Side-chain changes in a nanobody against an acidic helical surface

A surface rich in carboxylates poses a chemical problem: a binder that covers it displaces water from charged groups and must offer them other partners. The target, a bacterial Large polyvalent protein-associated domain-containing protein (possibly a single domain of it), presented such a site, with an acidic helical face beside strands bearing aromatic, aliphatic and basic side chains. All structures and binding outcomes described here were predicted by computation, and none came from an assay.

Target sequence: MLTFEKVLEVFGDYLQQDPLYEVITTSHGYTLMAWEPRRNDWYKARYMETPEILMDSLLDTYANFMEDQITDNERDLTEQETDEIKRQCDLLRAKCMSK

Starting nanobody: EVQLVESGGGLVQPGGSLTLSCAASGFTFRINAMAWYRQAPGKKRELVAGISRSGSIKYMDSVKGRFTISRDNAKNSVYLQMNSLRAEDTAVYYCATIKDPLSALLIREEDVDLWGQGTLVTVSS

Computed backbone of the complex, before any changes:
Amino acid sequence: MLTFEKVLEVFGDYLQQDPLYEVITTSHGYTLMAWEPRRNDWYKARYMETPEILMDSLLDTYANFMEDQITDNERDLTEQETDEIKRQCDLLRAKCMSK
Amino acid sequence: EVQLVESGGGLVQPGGSLTLSCAASGFTFRINAMAWYRQAPGKKRELVAGISRSGSIKYMDSVKGRFTISRDNAKNSVYLQMNSLRAEDTAVYYCATIKDPLSALLIREEDVDLWGQGTLVTVSS
Repeated sequence: MLTFEKVLEVFGDYLQQDPLYEVITTSHGYTLMAWEPRRNDWYKARYMETPEILMDSLLDTYANFMEDQITDNERDLTEQETDEIKRQCDLLRAKCMSK
Repeated sequence: EVQLVESGGGLVQPGGSLTLSCAASGFTFRINAMAWYRQAPGKKRELVAGISRSGSIKYMDSVKGRFTISRDNAKNSVYLQMNSLRAEDTAVYYCATIKDPLSALLIREEDVDLWGQGTLVTVSS
């Protein structure tokens, strides 16, 4: 059974690198926060009801982060780069599902 | 221009199958979550299935095991394979796109950024 602790362990290194997203605890549990640099402020917060929802959300933010790192927002990904990001996402998902 | 165009709707008998397609243009398709919604007469529009950028999938309970969502980023398209169709599946089916990754599995109608015009599916004998 997937736990929040497992997801945060697997995504820990990524979360320390990505300045746009942060996972916090609140009185309602885990919340994923999104930062808008143009406003110098948070623009969205979403309650993460289950570890699966958190994992799936972080896979998408991770993919966005990797694309930004690779392209510096100045070009599209190549097919090889797209495949590599997918492979990395599949590995992170598999790590979450392992013991 | 920015648009979603559904196709593949029609009349089909109970127990039959149908494939819906949605072609996207005018935006970067691969980074968005995609979803199918449906609206039957006199009912609220409801999520049928969604697929995130990373391939995570959600189905409404009544279609699990019968419907399959998939995406083809090379063709900027999302598909809904509908098998074992029932009368209650009769509805206008809408393609939707969601830009925000925080909405990946929480595909909420209020988070939809763009809607297609819809394609009618009628299941009747």

Residues were numbered sequentially along each chain, not by an antibody scheme. In the starting model, the binder's CDR1 and CDR2 lay mainly against the helical face, while CDR3 reached both that face and the strands. Each change was made on the best design so far and judged against it.

Design 1. P101V, in CDR3, was computed to be strongly unfavorable. The proline had rested against target Asp60 and Thr61, whereas the valine variant could not be placed reliably on the target. Proline restricts the backbone, so its loss may have loosened the loop, although no dependable contacts were available to show this.

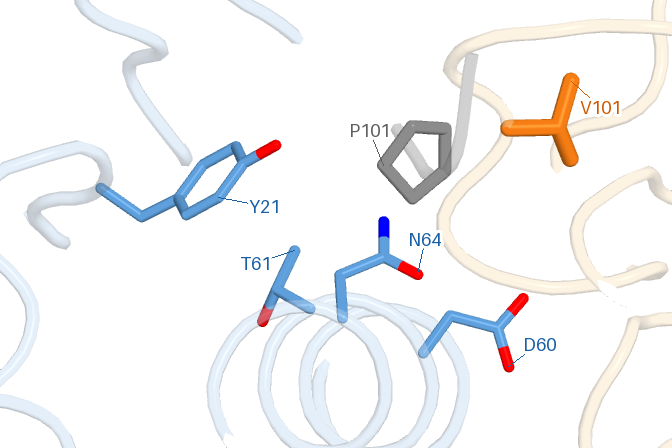
P101V laid onto the earlier design's pose, with the old side chain gray, the new one orange, and target Tyr21, Asp60, Thr61 and Asn64 blue. In every panel, a dashed line is a polar contact in that particular model; a bond that most other predictions lack is treated as absent in the text.

Design 2. L105G, also in CDR3, was computed to be strongly favorable and was carried forward. Leucine had leaned on target Asp56, while glycine made a backbone hydrogen bond to target Ser57. Binder Leu102 also gained a backbone hydrogen bond to Ser57, binder Lys58 formed a salt bridge with Asp56, and binder Ser54 reached target Cys89. Removing the side chain probably let the loop settle closer to the helix.

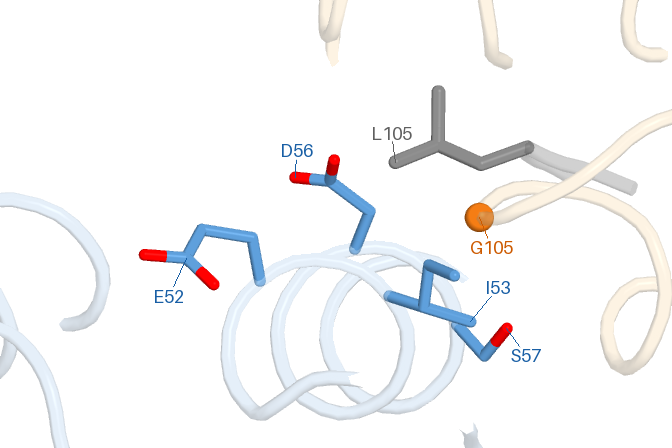
L105G with target Glu52, Ile53, Asp56 and Ser57.

Design 3. For R53I in CDR2, the computed effect was strongly unfavorable. Arginine had formed a salt bridge with target Glu67, a hydrogen bond to Asn64 and a backbone hydrogen bond to Asp60, while lying against Ala63. The isoleucine variant gave no trustworthy binding arrangement, plausibly because a short hydrocarbon could not replace the polar side-chain interactions.

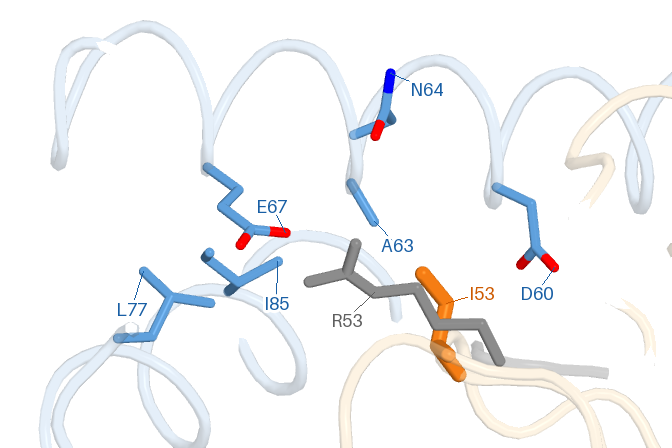
R53I with target Asp60, Ala63, Asn64 and Glu67.

Design 4. A104K in CDR3 was computed to be highly unfavorable. Alanine had sat against target Asp60, and with lysine the binder's placement became uncertain. A positive charge might seem suited to an acidic neighbor, but the long side chain may have lacked room.

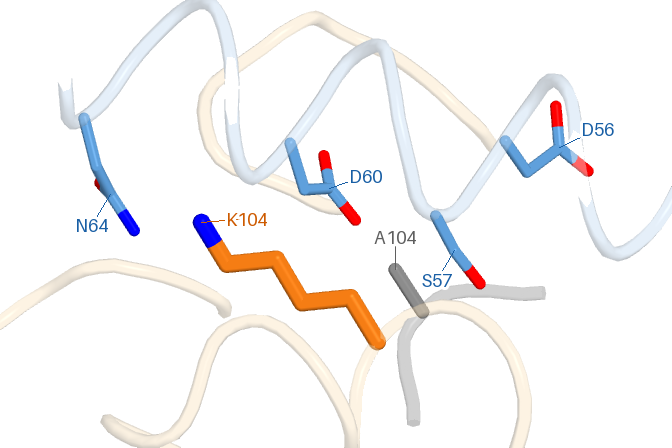
A104K with target Asp56, Ser57, Asp60 and Asn64.

Design 5. A104S was computed to be unfavorable. Serine kept alanine's contact with target Asp60 and hydrogen-bonded to it, as binder Ser52 now did too. However, binder Gly105 lost its bond to target Ser57, binder Lys58 its salt bridge with target Asp56, and binder Arg30 its contact with target Leu77. The local gain apparently did not repay those losses.

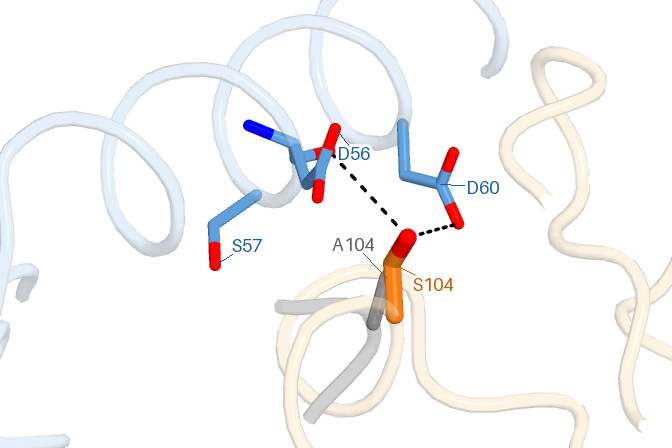
A104S with target Asp56, Ser57 and Asp60.

Design 6. The computed outcome of P101M was strongly unfavorable. With methionine replacing the ring that had met target Asp60 and Thr61, no reliable complex emerged. Neither a branched nor a flexible hydrophobic residue had substituted for proline, suggesting that its shape or backbone constraint mattered.

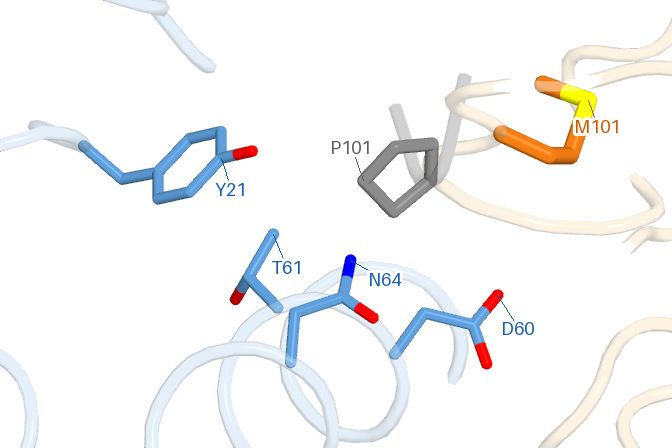
P101M with target Tyr21, Asp60, Thr61 and Asn64.

Design 7. R53Y was computed to be strongly unfavorable. Of arginine's contacts, tyrosine retained only that with target Ala63. The binder shifted, bringing its Phe27 against target Arg75 and Asp76 and its Thr28 to Asp76, while its Arg30 lost target Glu67 and Leu77. Together with the isoleucine result, this suggested that Arg53 helped hold the binder in register on the helix.

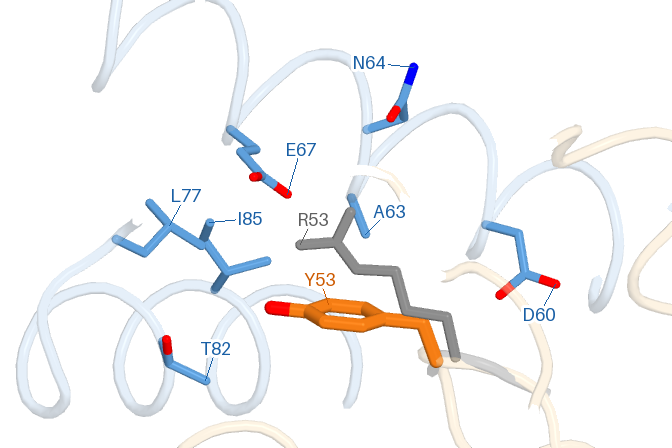
R53Y with target Asp60, Ala63, Asn64, Glu67 and Leu77.

Design 8. I31R, in CDR1, was computed to be favorable and joined L105G in the best design so far. Isoleucine had only grazed target Glu67. Arginine lay along target Asn64 and Glu67 and formed salt bridges with Glu67 and Asp68. Its length and positive charge probably allowed it to engage carboxylates that a hydrocarbon could not satisfy.

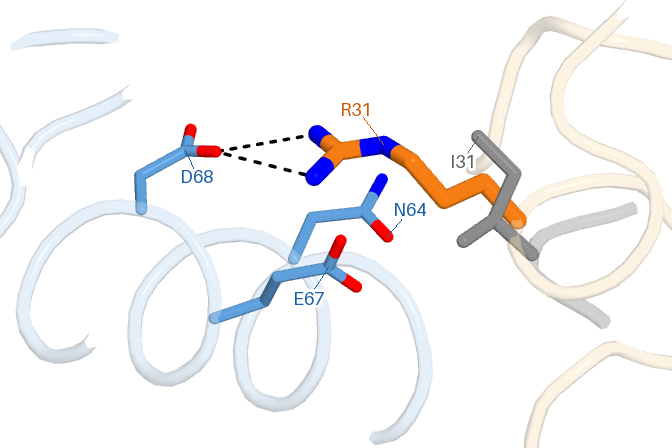
I31R with target Asn64, Glu67 and Asp68.

Design 9. In CDR2, S52Y was computed to be highly unfavorable. Serine had scarcely reached target Asp60, whereas tyrosine pressed against both Asp56 and Asp60. Despite some gains elsewhere, binder Leu102 lost its backbone bond to target Ser57, and binder Arg30 and Arg31 lost target Leu77 and Asn64, respectively. The bulky ring may have disturbed the neighboring loops' fit.

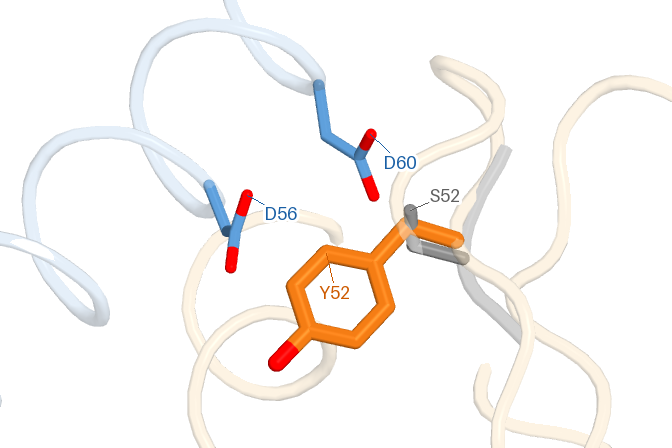
S52Y with target Asp56 and Asp60.

Design 10. S56M, in CDR2, had a strongly unfavorable computed effect. Serine had hydrogen-bonded to target Asp56 and Arg93. Methionine touched target Asp56, Leu59 and Asp60 without making those bonds, and the contacts of binder Arg30, Arg31 and Arg53 were rearranged. Broader nonpolar contact seemed a poor exchange for a hydroxyl between charged residues.

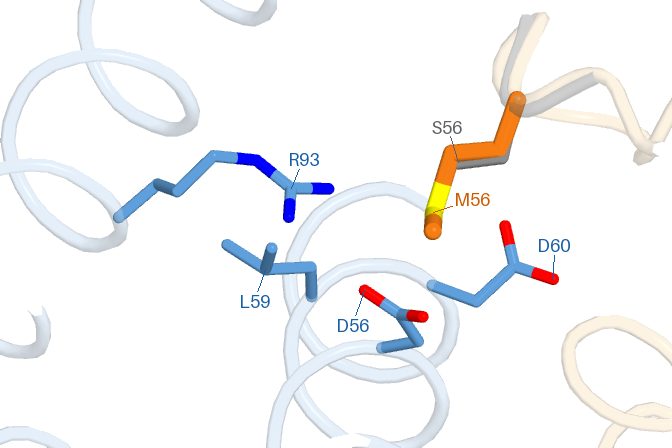
S56M, with the old binder laid onto the new pose, beside target Asp56, Leu59, Asp60 and Arg93.

Design 11. K58E, a charge reversal in CDR2, was computed to be strongly unfavorable. The lysine's salt bridge with target Asp56 disappeared, and glutamate found no lasting partner on the target. Repulsion from the acidic helix probably added to the cost.

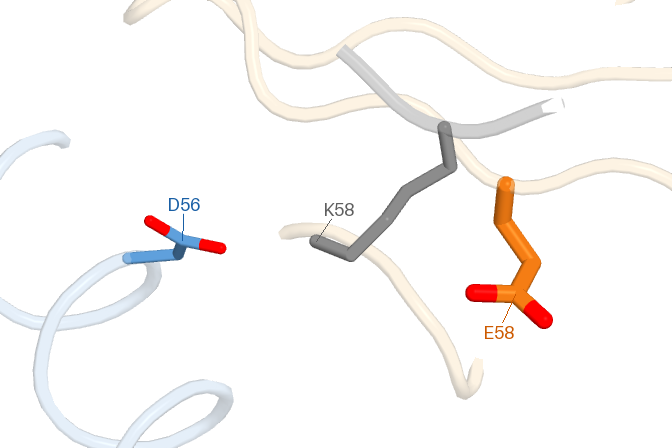
K58E with target Asp56.

Design 12. R31Y was computed to be unfavorable by a large margin. Tyrosine still lay against target Glu67 and hydrogen-bonded to it, but arginine's salt bridges with Glu67 and Asp68 and its contact with Asn64 were gone. Binder Arg30 also left target Leu77. Arginine had now outperformed both isoleucine and tyrosine here, which pointed to the value of its charge.

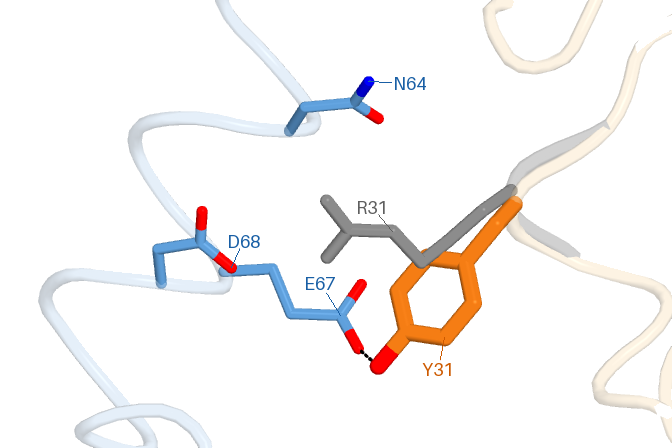
R31Y with target Asn64, Glu67 and Asp68.

Design 13. A33I, in CDR1, was computed to be favorable and was retained alongside I31R/L105G. Alanine had made no persistent target contact, and isoleucine only brushed target Asp60. Elsewhere, binder Ser52 gained a hydrogen bond to Asp60, and binder Asp100 met and hydrogen-bonded to target Tyr43, although binder Leu102 lost target Ala34. The slight direct contact did not explain the gain, which may have come from support for the adjacent loops.

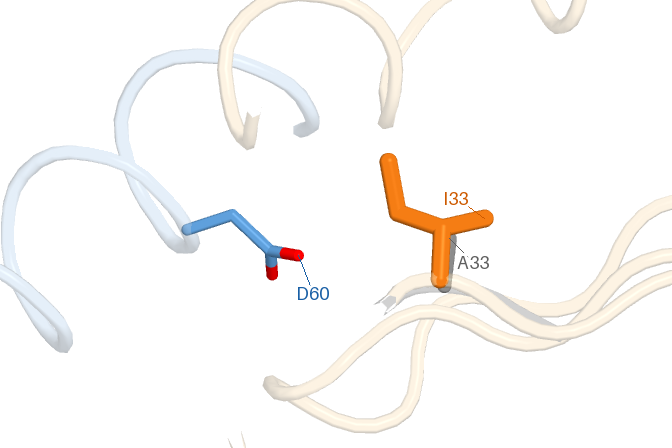
A33I with target Asp60.

Design 14. G105L, which restored the starting residue, was computed to be strongly unfavorable. Leucine again met target Asp56 in place of glycine's backbone bond to Ser57. Binder Leu102 regained target Ala34, but binder Lys58 lost its salt bridge with Asp56, Ser54 its contact with target Cys89, and Asp100 its hydrogen bond to target Tyr43. This supported the idea that bulk here held the binder away from the helix.

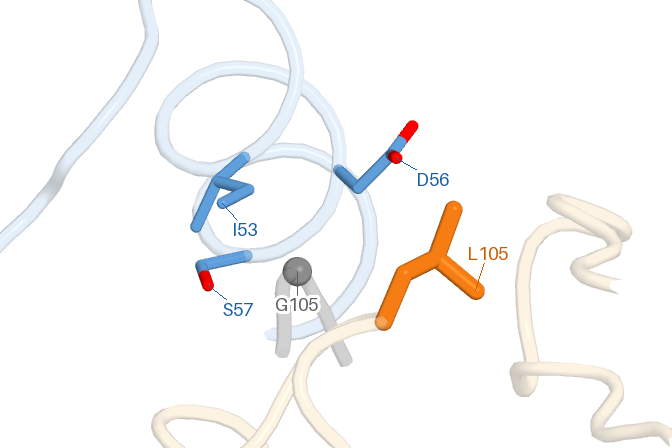
G105L with target Ile53, Asp56 and Ser57.

Design 15. For G105M, the computed result was also strongly unfavorable. Like leucine, methionine rested on target Asp56 and gave up the bond to Ser57. Binder Pro101 acquired a backbone bond to that serine, but binder Ser52, Lys58 and Asp100 lost their polar links to target Asp60, Asp56 and Tyr43, respectively. Even an unbranched side chain of this size appeared too large.

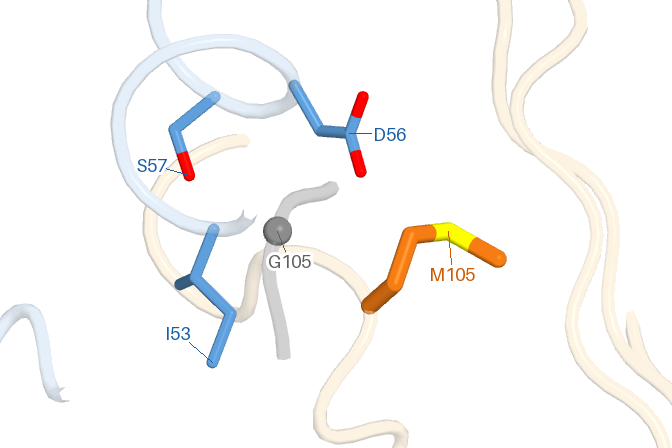
G105M with target Ile53, Asp56 and Ser57.

Design 16. L106D, in CDR3, was computed to be roughly neutral and was not kept. Aspartate touched target Ile53 as leucine had, while binder Glu110 lost its salt bridge with target Arg46. Tolerance of so different a residue suggested that the interface depended little on hydrophobic character at this position.

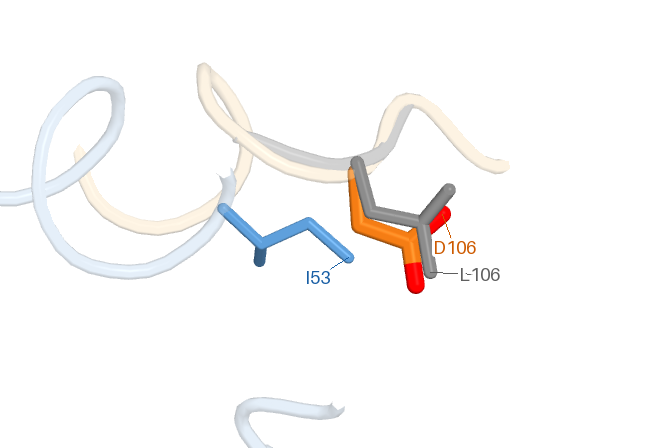
L106D with target Ile53.

The best design overall was design 13, carrying I31R/A33I/L105G. It was computed to be far more favorable than the starting nanobody, and its interface was predicted with confidence.

Final nanobody: EVQLVESGGGLVQPGGSLTLSCAASGFTFRRNIMAWYRQAPGKKRELVAGISRSGSIKYMDSVKGRFTISRDNAKNSVYLQMNSLRAEDTAVYYCATIKDPLSAGLIREEDVDLWGQGTLVTVSS

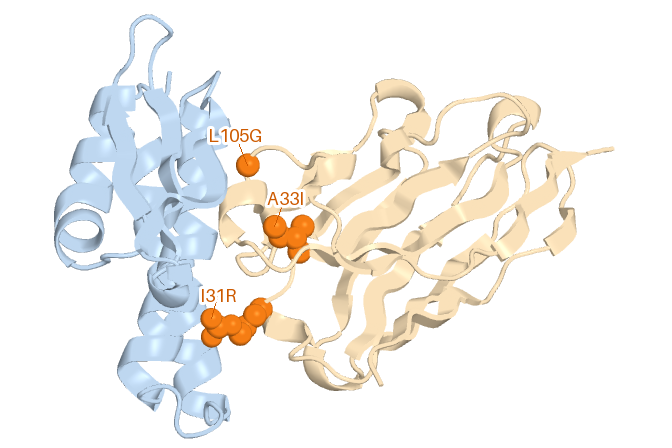
The whole final complex, with the target pale blue, the binder pale orange, and the side chains changed by I31R/A33I/L105G as orange spheres.

Taken together, the predictions favored a binder that met the acidic helix with long, positive side chains: Arg30, Arg31 and Arg53 around target Glu67, with Arg31 also reaching Asp68, and Lys58 at target Asp56. Between these, the binder's small hydroxyl residues Ser52, Ser54 and Ser56 supplied hydrogen bonds to the patch formed by target Asp56, Asp60 and Arg93. In CDR3 the predictions preferred proline at 101, alanine at 104 and glycine at 105, consistent with a constrained loop lying close to the helix. On the strands, binder Leu102 contacted target Tyr21 and Leu32, and binder Asp100, Glu110 and Asp111 paired with target Lys44 or Arg46, although these positions were never varied.

Added bulk was favored at binder position 33, which scarcely touched the target, and position 106 tolerated aspartate. The predictions argued against replacing binder Pro101, exchanging Arg31 or Arg53 for uncharged residues, reversing the charge of Lys58, or placing large side chains at positions 52, 56, 104 and 105, where small residues appeared to let the surrounding polar contacts form.